# A minibinder against a Rieske 2Fe-2S domain-containing protein

The target was a Rieske 2Fe-2S domain-containing protein from an Anaerolineales bacterium.

Target sequence: MTMWLPAGLTPTQLNADAPTPIDLGGQSLLLLLADDEPMAISRTCPHAAADLTTGDLYRRRITCPKHGYKFDLESGRCLYPADENYRLRRYAVELRAGLIWIQLPDGA

Starting binder sequence: SRRAELEALERELRRIAKKAKAGKPLTLEESLWFYVAYMIMPELQEIPVLRKTFKELMRKNKDPAILAYKKQFEKRERAYDRRNGRGARDRR

All structures and effects on binding described here were computed, and none has been tested by experiment.

## Helix 1 and the contacts around target Pro6 and Ile22

With L32H and R76W included, the binder was predicted to fall far behind the starting design. Binder Leu32 had rested against target Pro6, while binder Arg76 had touched target Ile22 and hydrogen-bonded to the backbone of target Ala7. The mutant could not be placed reliably on the target. A polar ring at a nonpolar contact or the bulk of tryptophan might have been responsible, but the effects could not be separated.

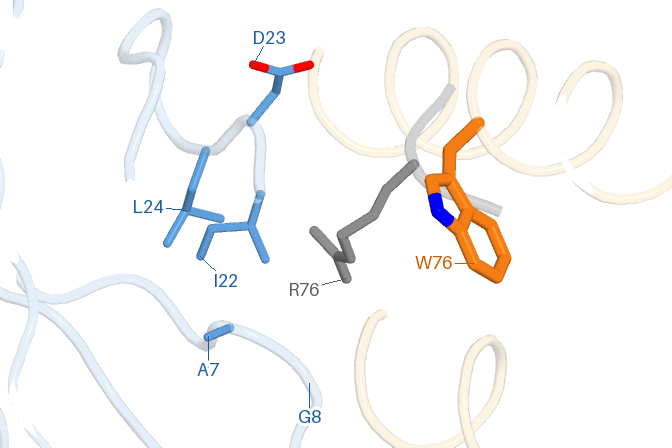
R76W near target Ala7, Ile22 and Asp23, with the old side chain in gray, the new one in orange and target residues in blue. Each close-up shows one of several predicted models, with close polar atoms joined by dashes; the text follows the consensus of the predictions, so the two can differ.

Modeling L9W suggested poorer binding than in the starting design. Binder Leu9, on helix 1, had lain against target Leu99, and with tryptophan there the binding arrangement became uncertain. Both side chains are hydrophobic, so the size of the indole ring was a plausible cause.

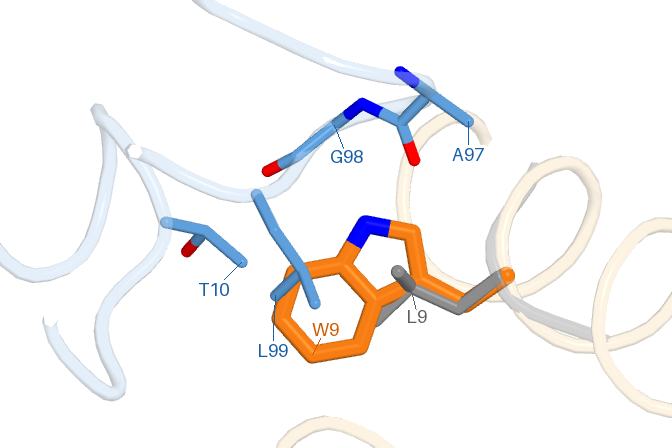
L9W, with the mutant overlaid on the earlier pose, near target Thr10, Ala97, Gly98 and Leu99.

E5D gave a binder predicted to be on par with the starting design, and the change was not kept. Binder Glu5 had hydrogen-bonded to target Thr10 and Thr12, including the backbone of the latter. The shorter aspartate lay against target Gly98 instead. Binder Leu9 gained a contact with target Ala97, while binder Arg76 lost its contacts, suggesting a shifted but comparable fit.

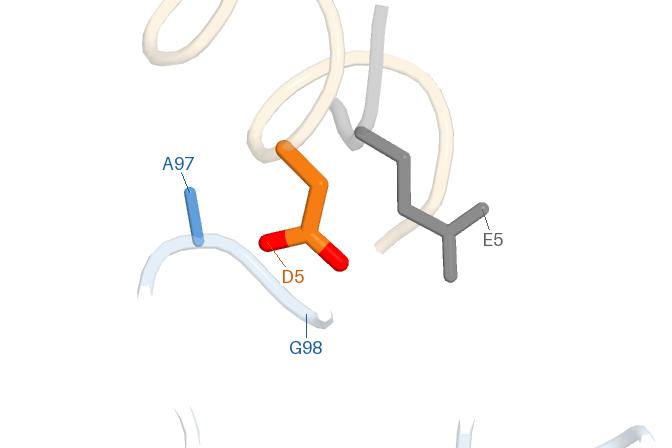
E5D, with the old binder overlaid on the new pose, beside target Ala97 and Gly98.

As long as it carried L9H and Q72Y, the binder was expected to underperform the starting design. Binder Leu9 and Gln72 had touched target Leu99 and Asp23, respectively, and no dependable model of the new contacts emerged. The result agreed with a poor tolerance for rings at position 9, although the tyrosine could also have contributed.

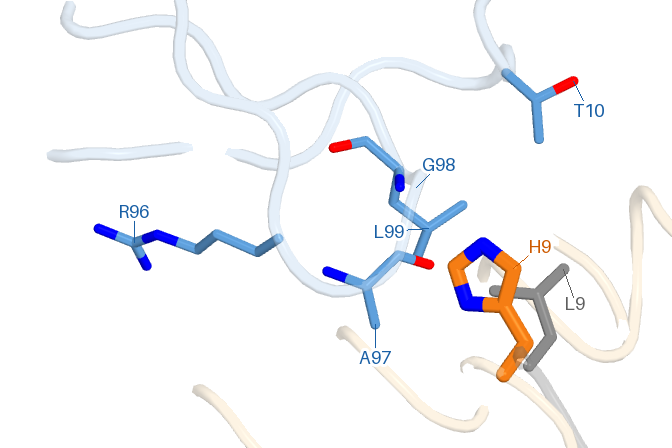
L9H near target Thr10 and the stretch from Arg96 to Leu99.

Evaluation of R76N predicted far better binding, and this mutant became the best design so far. Binder Asn76 kept the contact with target Ile22 but exchanged arginine's hydrogen bond to the target Ala7 backbone for one to the target Asp23 backbone. Binder Ile40 and Tyr80 also reached target Leu9, and binder Arg83 reached target Pro21. A short amide is well suited to exposed backbone groups on a strand, and here it may have let the surrounding surfaces settle closer together.

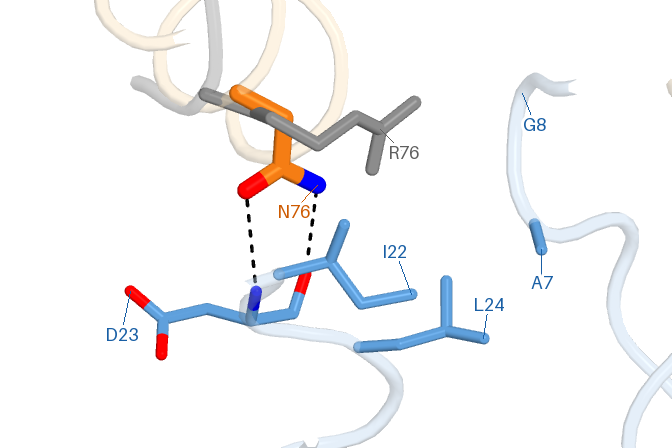
R76N among target Ala7, Gly8, Ile22, Asp23 and Leu24.

## The target's Gly8 loop and the binder's C-terminal region

V36E produced a binder predicted to be poorer than the best design so far. Binder Val36, on helix 2, had nestled among target Pro6, Gly8 and Leu99. Glutamate retained those neighbors and added a hydrogen bond to the Gly8 backbone, but binder Glu5 lost its bonds to target Thr10 and the Thr12 backbone. The new bond probably did not repay those losses and the cost of placing a carboxylate in nonpolar surroundings.

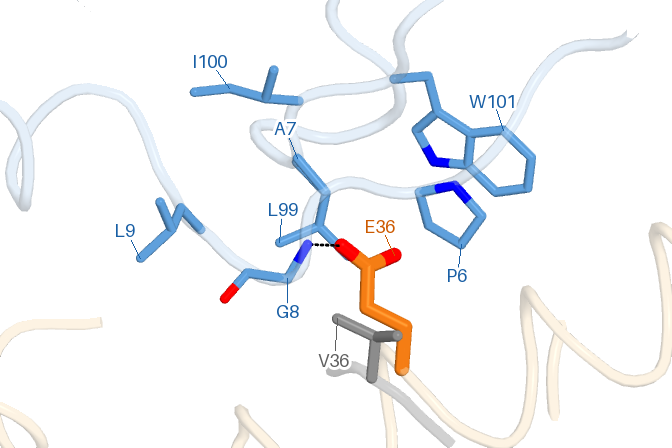
V36E with target Pro6, Gly8, Leu99 and their neighbors.

With R92D included, the binder was expected to track the best design so far closely. Its terminal Arg92 had only grazed target Thr12 and Gln13, and aspartate made no lasting contact. In this design, reversing the charge apparently had little to disturb. Arginine was retained.

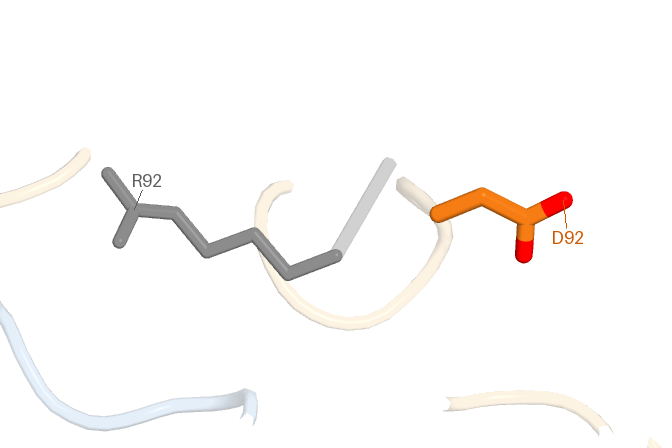
R92D, with the old binder overlaid on the new pose and no target residue near enough to draw.

Calculations on E77D with R83V suggested unchanged binding, and neither was adopted. On binder helix 5, Glu77 had brushed target Gly8 and Arg83 had leaned on target Pro21, whereas neither replacement held a contact. Binder Tyr80 gained a hydrogen bond to the backbone of target Gln13, and binder Leu9 settled against target Leu99, which may have offset the loss.

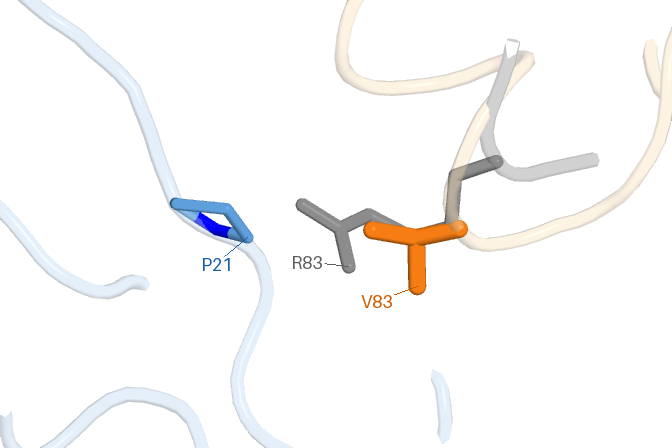
R83V beside target Pro21.

K75R left predicted binding level with the best design so far and was not carried forward. Binder Lys75 had formed a salt bridge with target Asp23, and arginine did the same. Either positive side chain seemed adequate for that carboxylate.

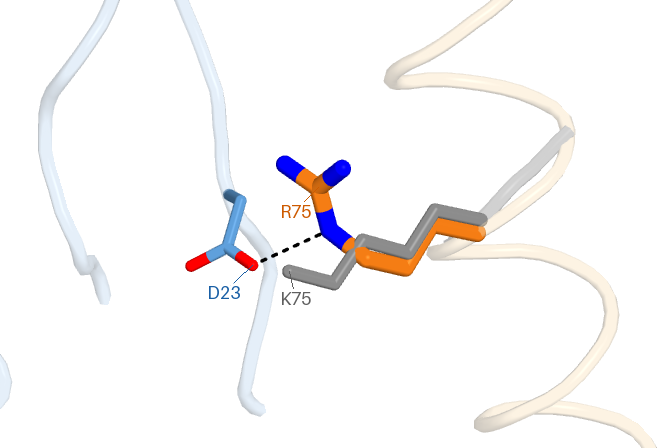
K75R beside target Asp23.

## The target's Ala97 loop and the binder's periphery

A binder containing both L9A and Y69F was predicted to stay close to the best design so far, which remained in place. Binder Leu9 by then only skimmed target Thr10, Ala97 and Leu99, and alanine skimmed Ala97 alone. Lacking the hydroxyl of Tyr69, binder Phe69 lost a hydrogen bond to the target Pro6 backbone, but it still lay against target Pro6 and Leu24 and added Leu5. Binder Ala37 and Ile40 reached target Leu99, while binder Lys75 lost its salt bridge. Added nonpolar contact may have balanced the polar losses.

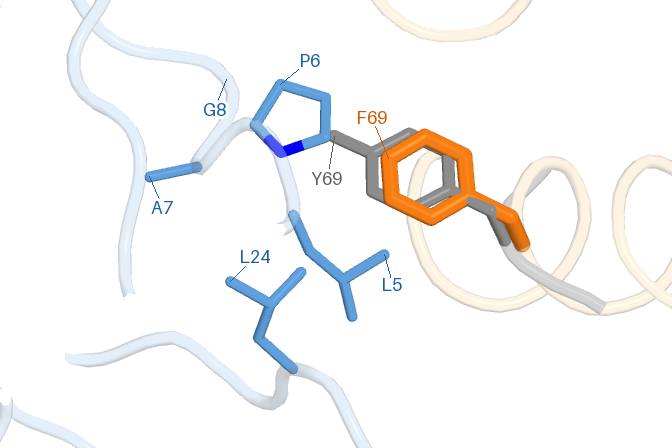
Y69F among target Leu5, Pro6, Ala7, Gly8 and Leu24.

Modeling L9S together with R86P suggested better binding, and both joined R76N in the best design so far. Where leucine had made only glancing contact, binder Ser9 hydrogen-bonded to the backbone of target Ala97 through both its side chain and its own backbone. Binder position 86 had no persistent contact before or after. However, binder Arg92 gained a contact with target Leu9 as binder Tyr80 lost one, and binder Arg89 and Lys75 gave up their bonds to target Gly8 and Asp23, respectively. Serine offered the more direct explanation, but proline may have helped by reshaping the binder's tail.

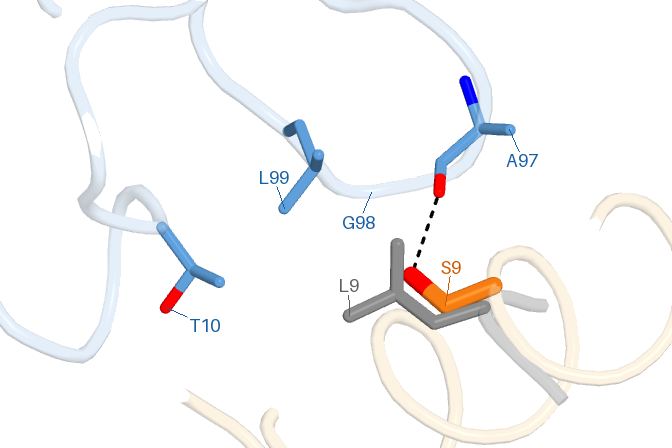
L9S near target Thr10, Ala97, Gly98 and Leu99.

R92M made for a poorer predicted binder than the best design so far. Binder Arg92 had lain against target Leu9 and Gln13, and methionine kept only Gln13. Although binder Tyr80 and Arg89 gained contacts, binder Val36 parted from target Gly8 and Leu99, and binder Glu12 from target Ala97. Since aspartate had been tolerated earlier, arginine may have mattered only once it sat more closely against the target.

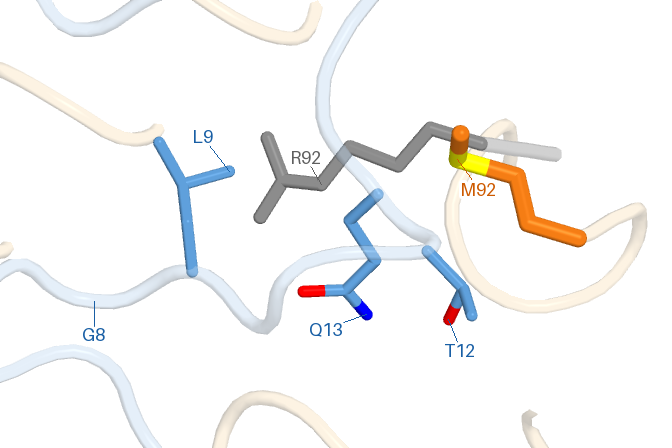
R92M near target Gly8, Leu9, Thr12 and Gln13.

With R11K in place, the binder was expected to match the best design so far. Neither side chain at this helix 1 position engaged the target consistently, and the positive charge was conserved. The change was set aside.

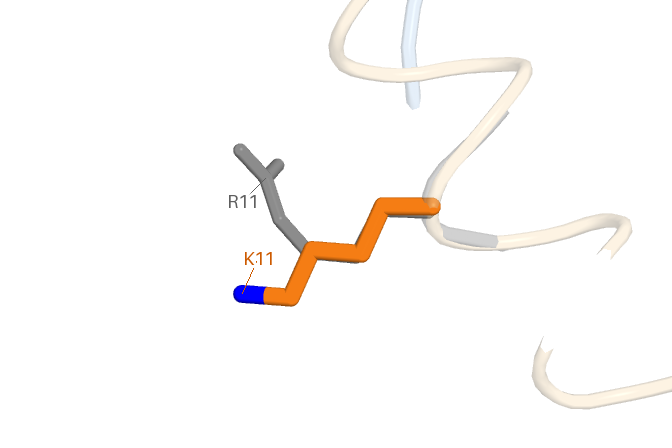
R11K, with no target residue close enough to be shown.

## The surfaces facing target Thr10 and Leu99

Assessment of E5Q with A8Y predicted far poorer binding than in the best design so far. Binder Gln5 lost the hydrogen bonds that glutamate had made to target Thr10 and Thr12. Binder Tyr8 touched target Ala97, as alanine had, but binder Ser9 and Glu12 lost their hold on that residue. The larger ring may have pushed helix 1 away, or the loss of charge may have loosened it; neither change was tested alone.

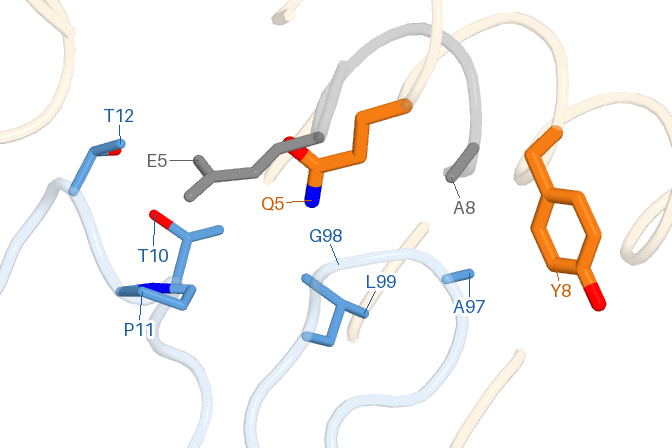
E5Q and A8Y near target Thr10 to Thr12 and Ala97 to Leu99.

E5Y and L28G together yielded a binder predicted to be far weaker than the best design so far. Binder Tyr5 covered target Thr10, Pro11, Thr12 and Gly98 but reproduced none of glutamate's hydrogen bonds. Binder Leu28 had scarcely reached target Met3, and glycine made no stable contact. Binder Ser9 also lost its backbone-to-backbone bond with target Ala97, and binder Trp33 its contact with target Leu99. A displaced helix 1 was one possible cause, and glycine's tendency to destabilize helices, here helix 2, was another.

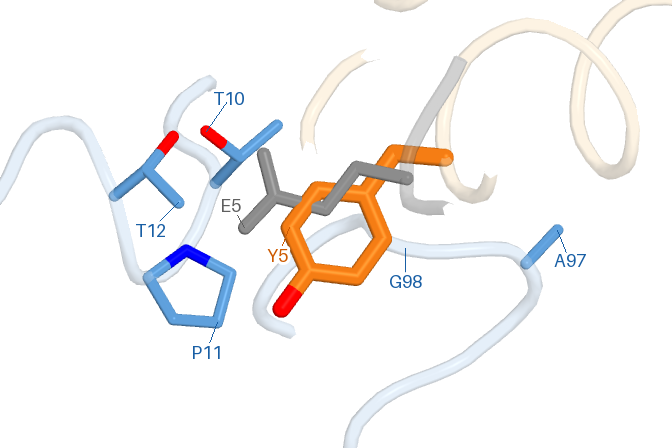
E5Y beside target Thr10, Pro11, Thr12, Ala97 and Gly98.

Once W33T was included, the binder was predicted to outbind the best design so far, and the change was kept. Binder Trp33 had spread across target Arg96, Ala97, Leu99 and Trp101, whereas threonine only brushed the last three. Binder Ala37 came against target Leu99, and binder Glu5 traded a contact with target Gly98 for one with Pro11. Removing the bulky ring may have let helix 2 seat better, although the contacts alone did not clearly explain the gain.

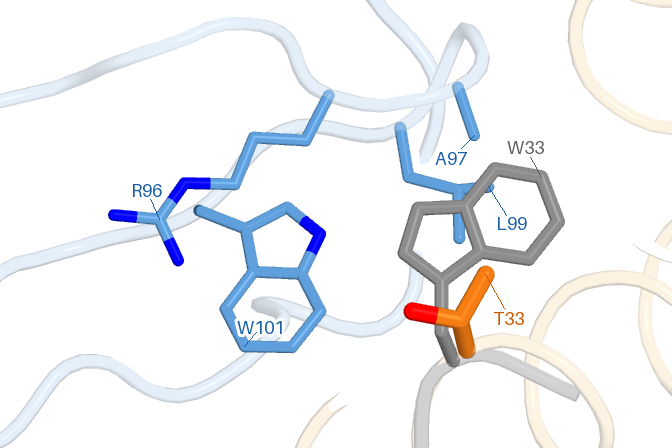
W33T facing target Arg96, Ala97, Leu99 and Trp101.

Modeling A20S with M41L suggested no difference in binding, and neither change was retained. Binder position 20 made no regular contact as alanine or serine. Binder Met41 had lightly touched target Thr10 and Leu99, and leucine was similarly marginal against target Thr10 and Gln13, so both positions appeared peripheral.

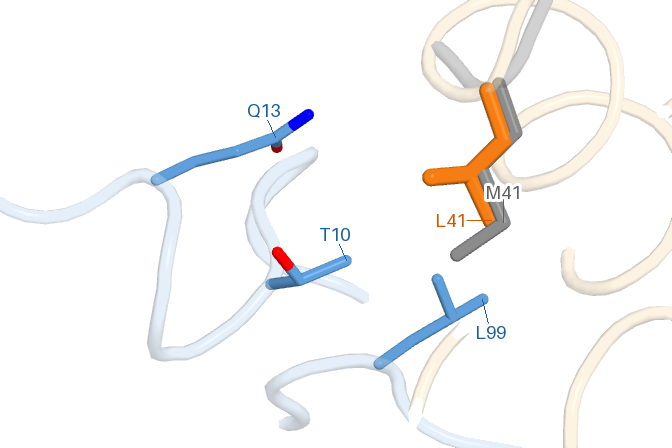
M41L near target Thr10, Gln13 and Leu99.

## The interface as a whole

The best design overall carried L9S, W33T, R76N and R86P. It was predicted to bind far better than the starting design, and its interface was modeled with confidence.

Final binder sequence: SRRAELEASERELRRIAKKAKAGKPLTLEESLTFYVAYMIMPELQEIPVLRKTFKELMRKNKDPAILAYKKQFEKNERAYDRRNGPGARDRR

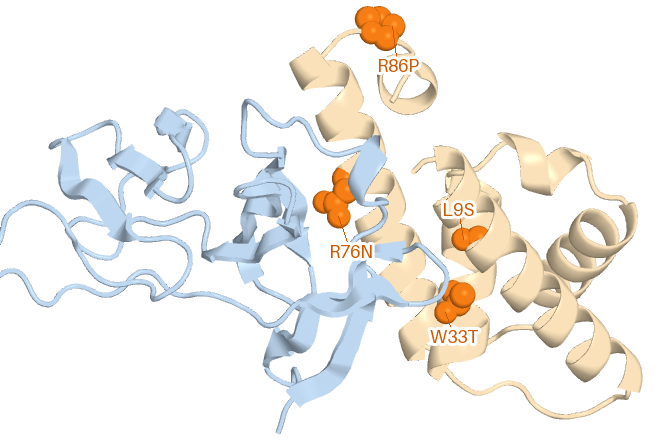
The final complex, with the target in pale blue, the binder in pale orange and the side chains that differ from the start as orange spheres.

The predictions favored short polar side chains where the binder met exposed target backbone. The clearest case was binder Asn76 at target Asp23, followed by binder Ser9 at target Ala97, which was tested only alongside Pro86. Threonine was preferred to tryptophan at binder position 33, despite making less contact. An acidic residue appeared suitable at binder position 5, where glutamate bonded to target Thr10 and Thr12 and aspartate was tolerated in the starting design.

Between these sites, the favored design had a nonpolar surface made of binder Leu32, Val36, Ala37, Ile40, Tyr69 and Phe73, which covered target Pro6, Gly8, Leu9, Leu24 and Leu99. Binder Glu29 supplied a salt bridge to target Arg96, and binder Arg92 was preferred to methionine once it lay against target Leu9 and Gln13.

The predictions argued against a carboxylate at binder position 36 and against tryptophan at positions 9 and 33. They also disfavored the pairs L32H with R76W, L9H with Q72Y, E5Q with A8Y, and E5Y with L28G, without showing which member was responsible. Overall, they favored a close nonpolar fit flanked by hydrogen bonds to the target's backbone over added side-chain bulk.